A nanobody against Thermoplasma volcanium TV0719

A surface rich in glycine offers a binder few side chains to grip. The site considered here, on the uncharacterized protein TV0719 from Thermoplasma volcanium, combined such loops with isoleucines, tyrosines and arginines, so a nanobody had to meet bare backbone, nonpolar groups and charges at once. All structures and binding effects described here were computed, and none was measured.

The target sequence was: MVSFSYKGNLIEIIEGDITDVNCEAIVNAANPSLMGGGGVDGAIHLKGGKTIDLECAELRRTKWPKGLPPGEADITSGGKLKAKYVIHTVGPIYRGQEEDAETLYSSYYRSLEIAKIHGIKCIAFPAISTGIYGYPFEEASVIALKAVTDFLSNKEGYIIKFVLYGQARYQTFVSLASDFLMAYNP

The starting nanobody was: QVQLQESGGGLVQAGGSLRLSCTTSGFTFYNALISWFRQAPGEEREFVGAIILVSDGTDYADSVKGRFTISRDNAKNTFYLQMNSLKTEDTAVYYCAAHVDDEFGSEYPTEYWGQGTQVTVSS

Predicted starting complex, target first:
């Protein structure tokens, strides 16, 4: 685990499974249906159990009858997870277009806005869109760091965790974060 | 072994239609993205469209949106690219690709590519 201080906030980088992380909220890399999938989404629905499934179905019935749009976020309870809440967000499928970066930024930023509205100060993120959605990992990581640091720029007391699956992704993210945050926090 | 095979390419007049097929073998489709790309001579490969298998969600490049449609036939392990209102600018080699993740934890998704099929749109 590697930690950085940023304007009275803590940014932590962790190798592991996001479903095991100790934080008030974890972020799910969801699809627009909110009804589960593979990867992080599959693990969250499996380990969180029926409560998450039912609450996602309720969001689909009431707030998001056409699905959760890419770049948006919403919240459920954590069900059987360690986390008290799950914040579901939909990242972009990578097309190689400028709009992809804007949508990915929004996925992170909207998730943080949802956390703020609910008084949540500890939020853990997976690497959104970097699985089968095909977003190049290094580009996505820089966008994630930008969105989080923009959100934190006038706030304090937050703990933001980036949870990377696998040693190679973890080491790459640590290197990018070191360069990114040292440029702003010499 | 995972294999992708494109077919259905050929010569077609502008304004016409063509359907490409991508037949898959060697795995069951749980957590995958199936994409179509194209490459014209001297150009970089460009995204055409994709389908997410768990939700059937689709996305398309702006240049083909409204003209091209991705569908699938699970019984045949086949994905289709229906191309309507074809333009000479659509002339390219078309590739299907799969981005496949292991259940619960591929560090990086595995990428598989077909051999490509030529589409030529004459004026």
């Amino acid at each position: 685990m590697v930690s950085f201080s940023y304007k009275g906030n803590l940014i932590e980088i962790i190798e592991g499974d996001i479903t095991d992380v100790n934080c008030e909220a974890i972020v799910n890399a969801a699809n627009p249906s909110l009804m589960g999938g593979g990867g992080v989404d599959g693990a969250i629905h499996l380990k969180g159990g029926k409560t998450i499934d039912l609450e996602c179905a309720e969001l689909r019935r009431t707030k998001w009858p056409k699905g959760l749009p890419p770049g948006e976020a919403d919240i459920t309870s954590g069900g059987k997870l360690k986390a008290k809440y799950v914040i579901h967000t939909v990242g972009p499928i990578y097309r190689g277009q400028e709009e992809d970066a804007e949508t990915l930024y929004s996925s992170y930023y909207r998730s943080l806005e949802i956390a703020k509205i609910h008084g949540i100060k500890c939020i853990a993120f997976p690497a959104i869109s970097t699985g089968i959605y095909g977003y190049p990992f290094e580009e996505a990581s820089v966008i994630a760091l930008k969105a989080v640091t923009d959100f934190l720029s006038n706030k304090e007391g937050y703990i933001i965790k980036f949870v990377l699956y696998g040693q190679a992704r973890y080491q790459t993210f640590v290197s990018l974060a070191s360069d990114f945050l040292m440029a702003y926090n010499p | 072994q995972v294999q992708l095979q494109e077919s259905g390419g050929g010569l077609v007049q502008a304004g016409g239609s063509l359907r490409l097929s991508c037949t898959t073998s060697g795995f069951t489709f749980y957590n995958a993205l199936i994409s179509w790309f194209r490459q014209a001579p001297g150009e970089e490969r460009e995204f055409v469209g994709a389908i997410i298998l768990v939700s059937d969600g689709t996305d398309y490049a702006d240049s083909v949106k409204g003209r091209f449609t991705i569908s699938r036939d699970n019984a045949k392990n086949t994905f289709y690219l229906q191309m309507n209102s074809l333009k000479t600018e659509d002339t390219a080699v078309y590739y299907c690709a799969a981005h496949v993740d292991d259940e619960f934890g591929s560090e990086y998704p595995t990428e598989y590519w077909g051999q490509g099929t030529q589409v030529t749109v004459s004026s």

Numbering ran sequentially along each chain, not by an antibody scheme. Each variant was made from the best design so far, the incumbent, and compared with it.

Upon mutation of A to W at position 50, in CDR2, the complex was predicted to form far less readily. The alanine had only grazed target I93, and with tryptophan no reliable binding pose emerged. There was probably too little room for an indole ring, and the starting design was kept.

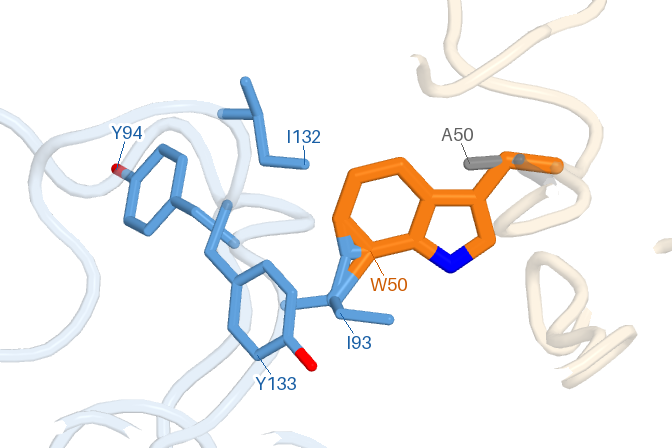
A to W at position 50 is shown with the old side chain in gray, the new one in orange, and target I93, Y94, I132 and Y133 in blue. These views use one predicted model apiece and draw its polar contacts as dashes; the text follows the consensus of the predictions, so the two can differ.

For L to A at position 33, in CDR1, the computed verdict was a gain. Leucine had rested against target I93 and I132, whereas alanine only brushed I132. Elsewhere, however, binder Y30, S55 and D59 gained contacts with target G37, N31 and I93, respectively. The smaller side chain may have let the surrounding surface settle closer. This variant became the incumbent.

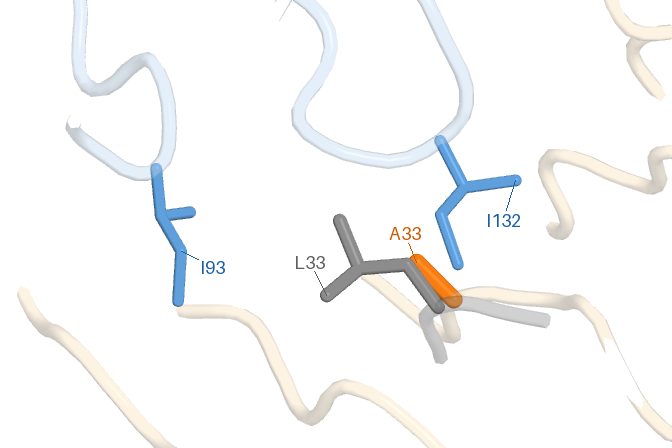
L to A at position 33 is shown beside target I93 and I132.

If I to D at position 52 and S to D at position 55 were adopted in CDR2, the incumbent was predicted to remain by far the better binder. Binder I52 had packed against target I93 and Y133, and binder S55 against target N31, but the variant could not be placed with confidence. Burying a carboxylate against nonpolar groups was a plausible cost, although this pair did not separate the two mutations. Neither was kept.

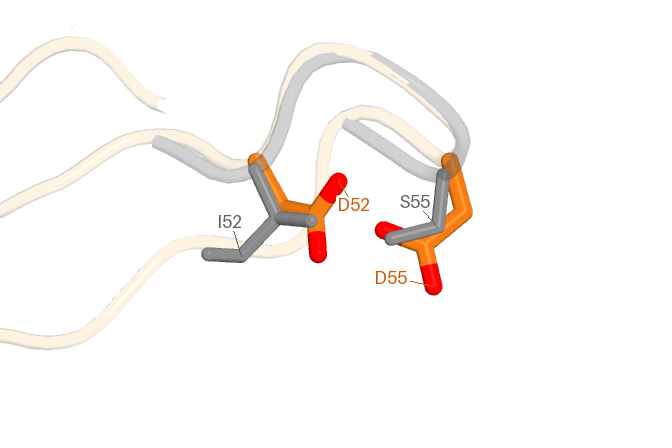
I to D at position 52 and S to D at position 55 are shown with the old binder laid onto the new pose and no target residue near enough to draw.

For the variant with A to F at position 32, in CDR1, predicted binding strength shrank sharply. Alanine had made glancing contact with target I132, and phenylalanine left no dependable pose. The ring may have crowded the interface or distorted its own loop, so alanine stayed.

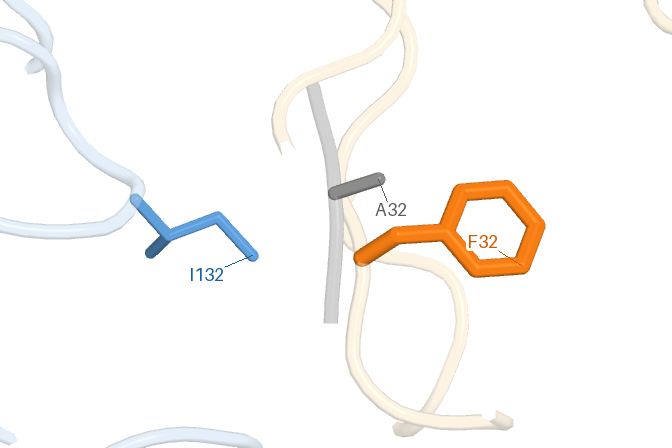
A to F at position 32 is shown beside target I132.

Upon mutation of Y to S at position 30, in CDR1, and E to D at position 107, in CDR3, the complex was predicted to form about as readily. Serine gave up the tyrosine's contact with target G37. The shorter acid still lay against target G166 and A168 and kept some of the glutamate's hydrogen bonds. Binder Y108 gained target F137, while binder F104 lost target A43. These exchanges appeared minor or offsetting, and the incumbent stood.

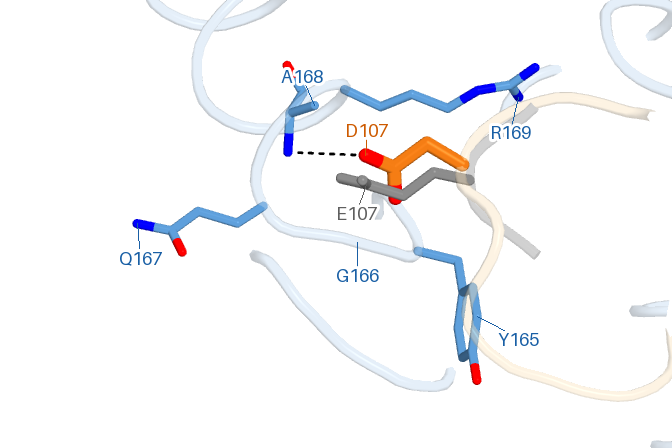
E to D at position 107 is shown with target Y165 through R169.

For I to D at position 52 alone, the computed verdict was a large loss. With the isoleucine that had covered target I93 and Y133 gone, there was again no credible pose. This mutation was thus sufficient to account for the earlier pair's result, probably by replacing nonpolar packing with a poorly solvated charge. It was discarded.

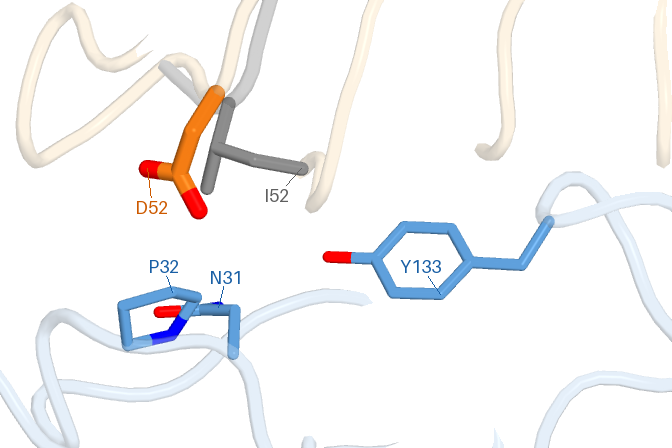
I to D at position 52 is shown near target N31, P32 and Y133, with the old binder laid onto the new pose.

If N to D at position 31, S to D at position 55 and Y to E at position 108 were adopted, one in each CDR, the incumbent was predicted to be outperformed. Binder D31 kept the contact with target G38 and added a hydrogen bond to its backbone, while binder D55 lay against target N31 as serine had. Binder E108 formed a salt bridge with target R169, where tyrosine had only packed. CDR3 also shifted, with G105 taking over from E107 a backbone hydrogen bond to that arginine. Carboxylates suit both backbone amides and arginines, which may explain the gain, but no single mutation could be credited. All three were carried forward.

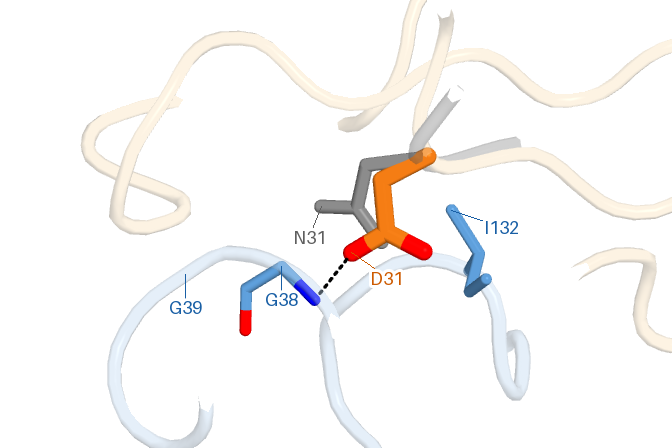
N to D at position 31 is shown with target G38, G39 and I132.

For the variant with A to Y at position 50, in CDR2, and S to I at position 106, in CDR3, predicted binding strength fell steeply. Alanine had lightly touched target I93 and serine had leaned on target Y165, but the variant found no trustworthy pose. The earlier tryptophan result made bulk at position 50 the likelier cause, though the isoleucine could not be cleared. Both were dropped.

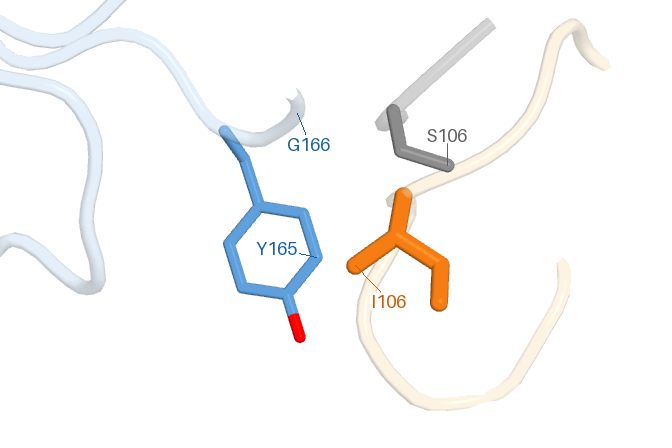
S to I at position 106 is shown beside target Y165 and G166.

Upon mutation of H to R at position 99 and D to N at position 101, both in CDR3, the complex was predicted to form far more readily. Histidine had scarcely reached target I132, whereas arginine packed against I132 and G134. Aspartate had rested on target I132, while asparagine only skimmed it, G38 and G39. The arginine made no salt bridge with the target, so its reach may have mattered, and removing a charge beside the isoleucine may also have helped. The two effects were not separated, and both mutations entered the incumbent.

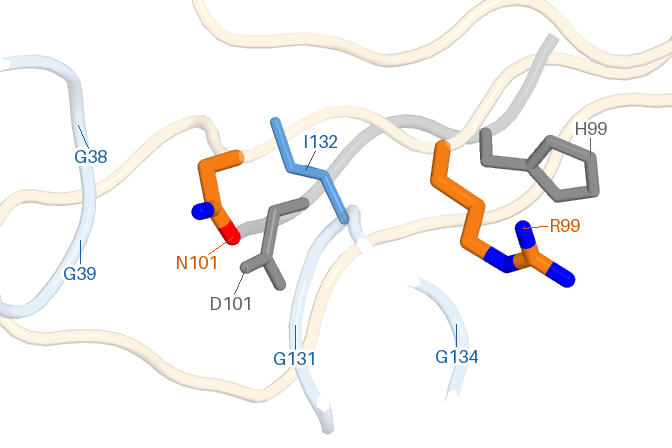
H to R at position 99 and D to N at position 101 are shown with target G38, G39, G131, I132 and G134.

For D to H at position 31, the computed verdict was neutral. Histidine preserved both the packing and the backbone hydrogen bond at target G38, and also reached target G37. This suggested that the position did not require a negative charge. Aspartate was retained.

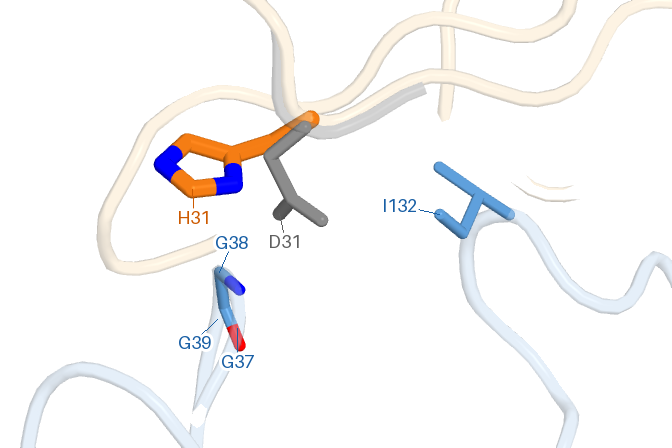
D to H at position 31 is shown with target G37, G38, G39 and I132.

If F to V at position 104 were adopted in CDR3, the incumbent was predicted to be roughly matched. Phenylalanine had lain on G42 and L46 of a target helix, while valine merely brushed target Y165. Binder D31, V54 and E107 gained contacts with target I132, G37 and G166, respectively. Either these compensated or the helix contact was worth little. The incumbent was unchanged.

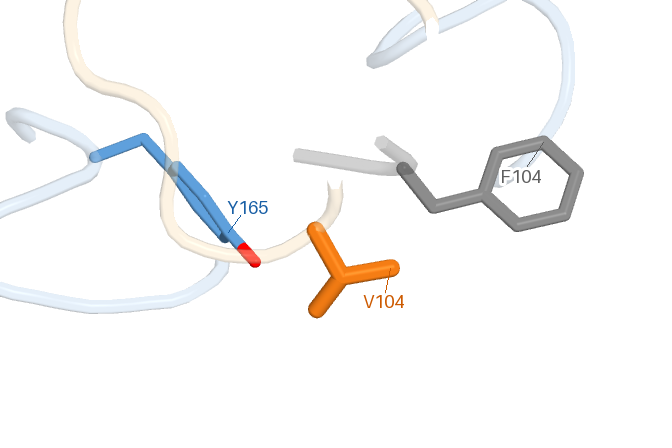
F to V at position 104 is shown near target Y165, with the old binder laid onto the new pose.

For the variant with G to V at position 105 and E to W at position 107, both in CDR3, predicted binding strength persisted. The backbone at position 105 exchanged a hydrogen bond with target G39 for one with target Y165. Glutamate's hydrogen bonds to target V40 and R169 gave way to tryptophan packing across target D17, G39, V40, A43 and Y165. Broader packing apparently balanced the lost polar contacts, and neither mutation was taken up.

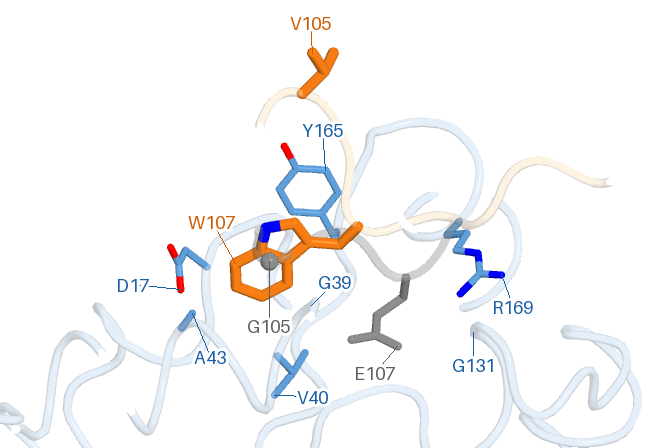
G to V at position 105 and E to W at position 107 are shown with target D17, G39, V40, A43, Y165 and R169.

Upon mutation of I to D at position 52, V to A at position 54 and F to L at position 104, the complex was predicted to form less readily. This time binder D52 held a pose and hydrogen bonded to target Y133, but it no longer packed against target I93. Position 54 in CDR2 stayed marginal, and binder L104 met target G42 and A43 rather than G42 and L46. Binder D59 also lost its salt bridge with target R95. Earlier variants pointed to the aspartate as the main liability, and the set was rejected.

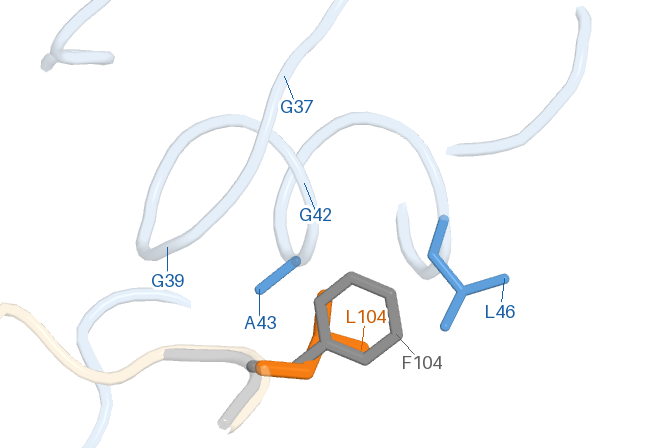
F to L at position 104 is shown with target G37, G39, G42, A43 and L46.

For A to L at position 33, which restored the starting residue, the computed verdict was a loss. Alanine by now packed against target I132, and leucine reached target I93 and Y133 as well. Yet binder D55 lost its packing with target N31, and binder D59 with target I93 and R95. This largely mirrored the opposite mutation and supported the inference that leucine held CDR2 away from its partners. Alanine remained.

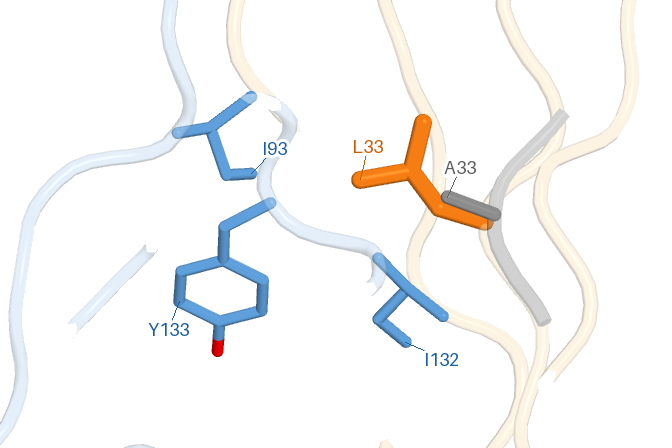
A to L at position 33 is shown with target I93, I132 and Y133.

The best design overall carried D31, A33, D55, R99, N101 and E108, and was predicted to bind far better than the start, with a confidently modelled interface.

Its sequence was: QVQLQESGGGLVQAGGSLRLSCTTSGFTFYDAAISWFRQAPGEEREFVGAIILVDDGTDYADSVKGRFTISRDNAKNTFYLQMNSLKTEDTAVYYCAARVNDEFGSEEPTEYWGQGTQVTVSS

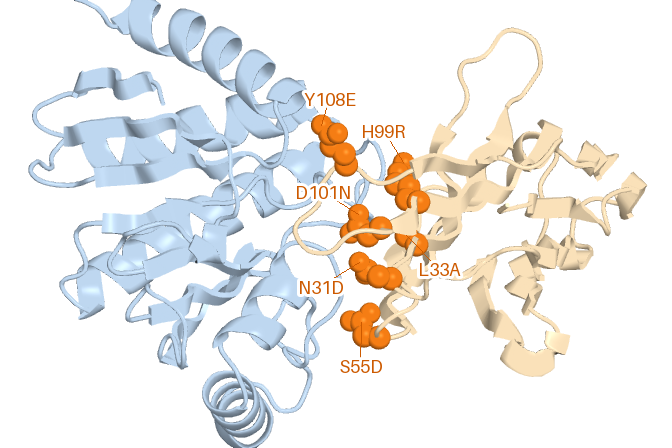
The final complex is shown with the target in pale blue, the binder in pale orange, and side chains that differ from the start as orange spheres.

The predictions favored a close fit around target I93, I132 and Y133, with nonpolar isoleucine at binder position 52, alanines at 32, 33 and 50, and a long arginine at 99 together with a neutral asparagine at 101. Around that core, the favored design set acids at binder positions 59 and 62 against target R95, an acid at 108 against target R169, and a hydrogen-bonding side chain at 31 against the backbone of target G38, although their separate contributions were not established. Binder positions 104, 105 and 107 tolerated quite different side chains without gain. The predictions argued against aromatic bulk at binder positions 32 and 50, aspartate at 52, and leucine at 33, whose extra local contacts came with losses elsewhere.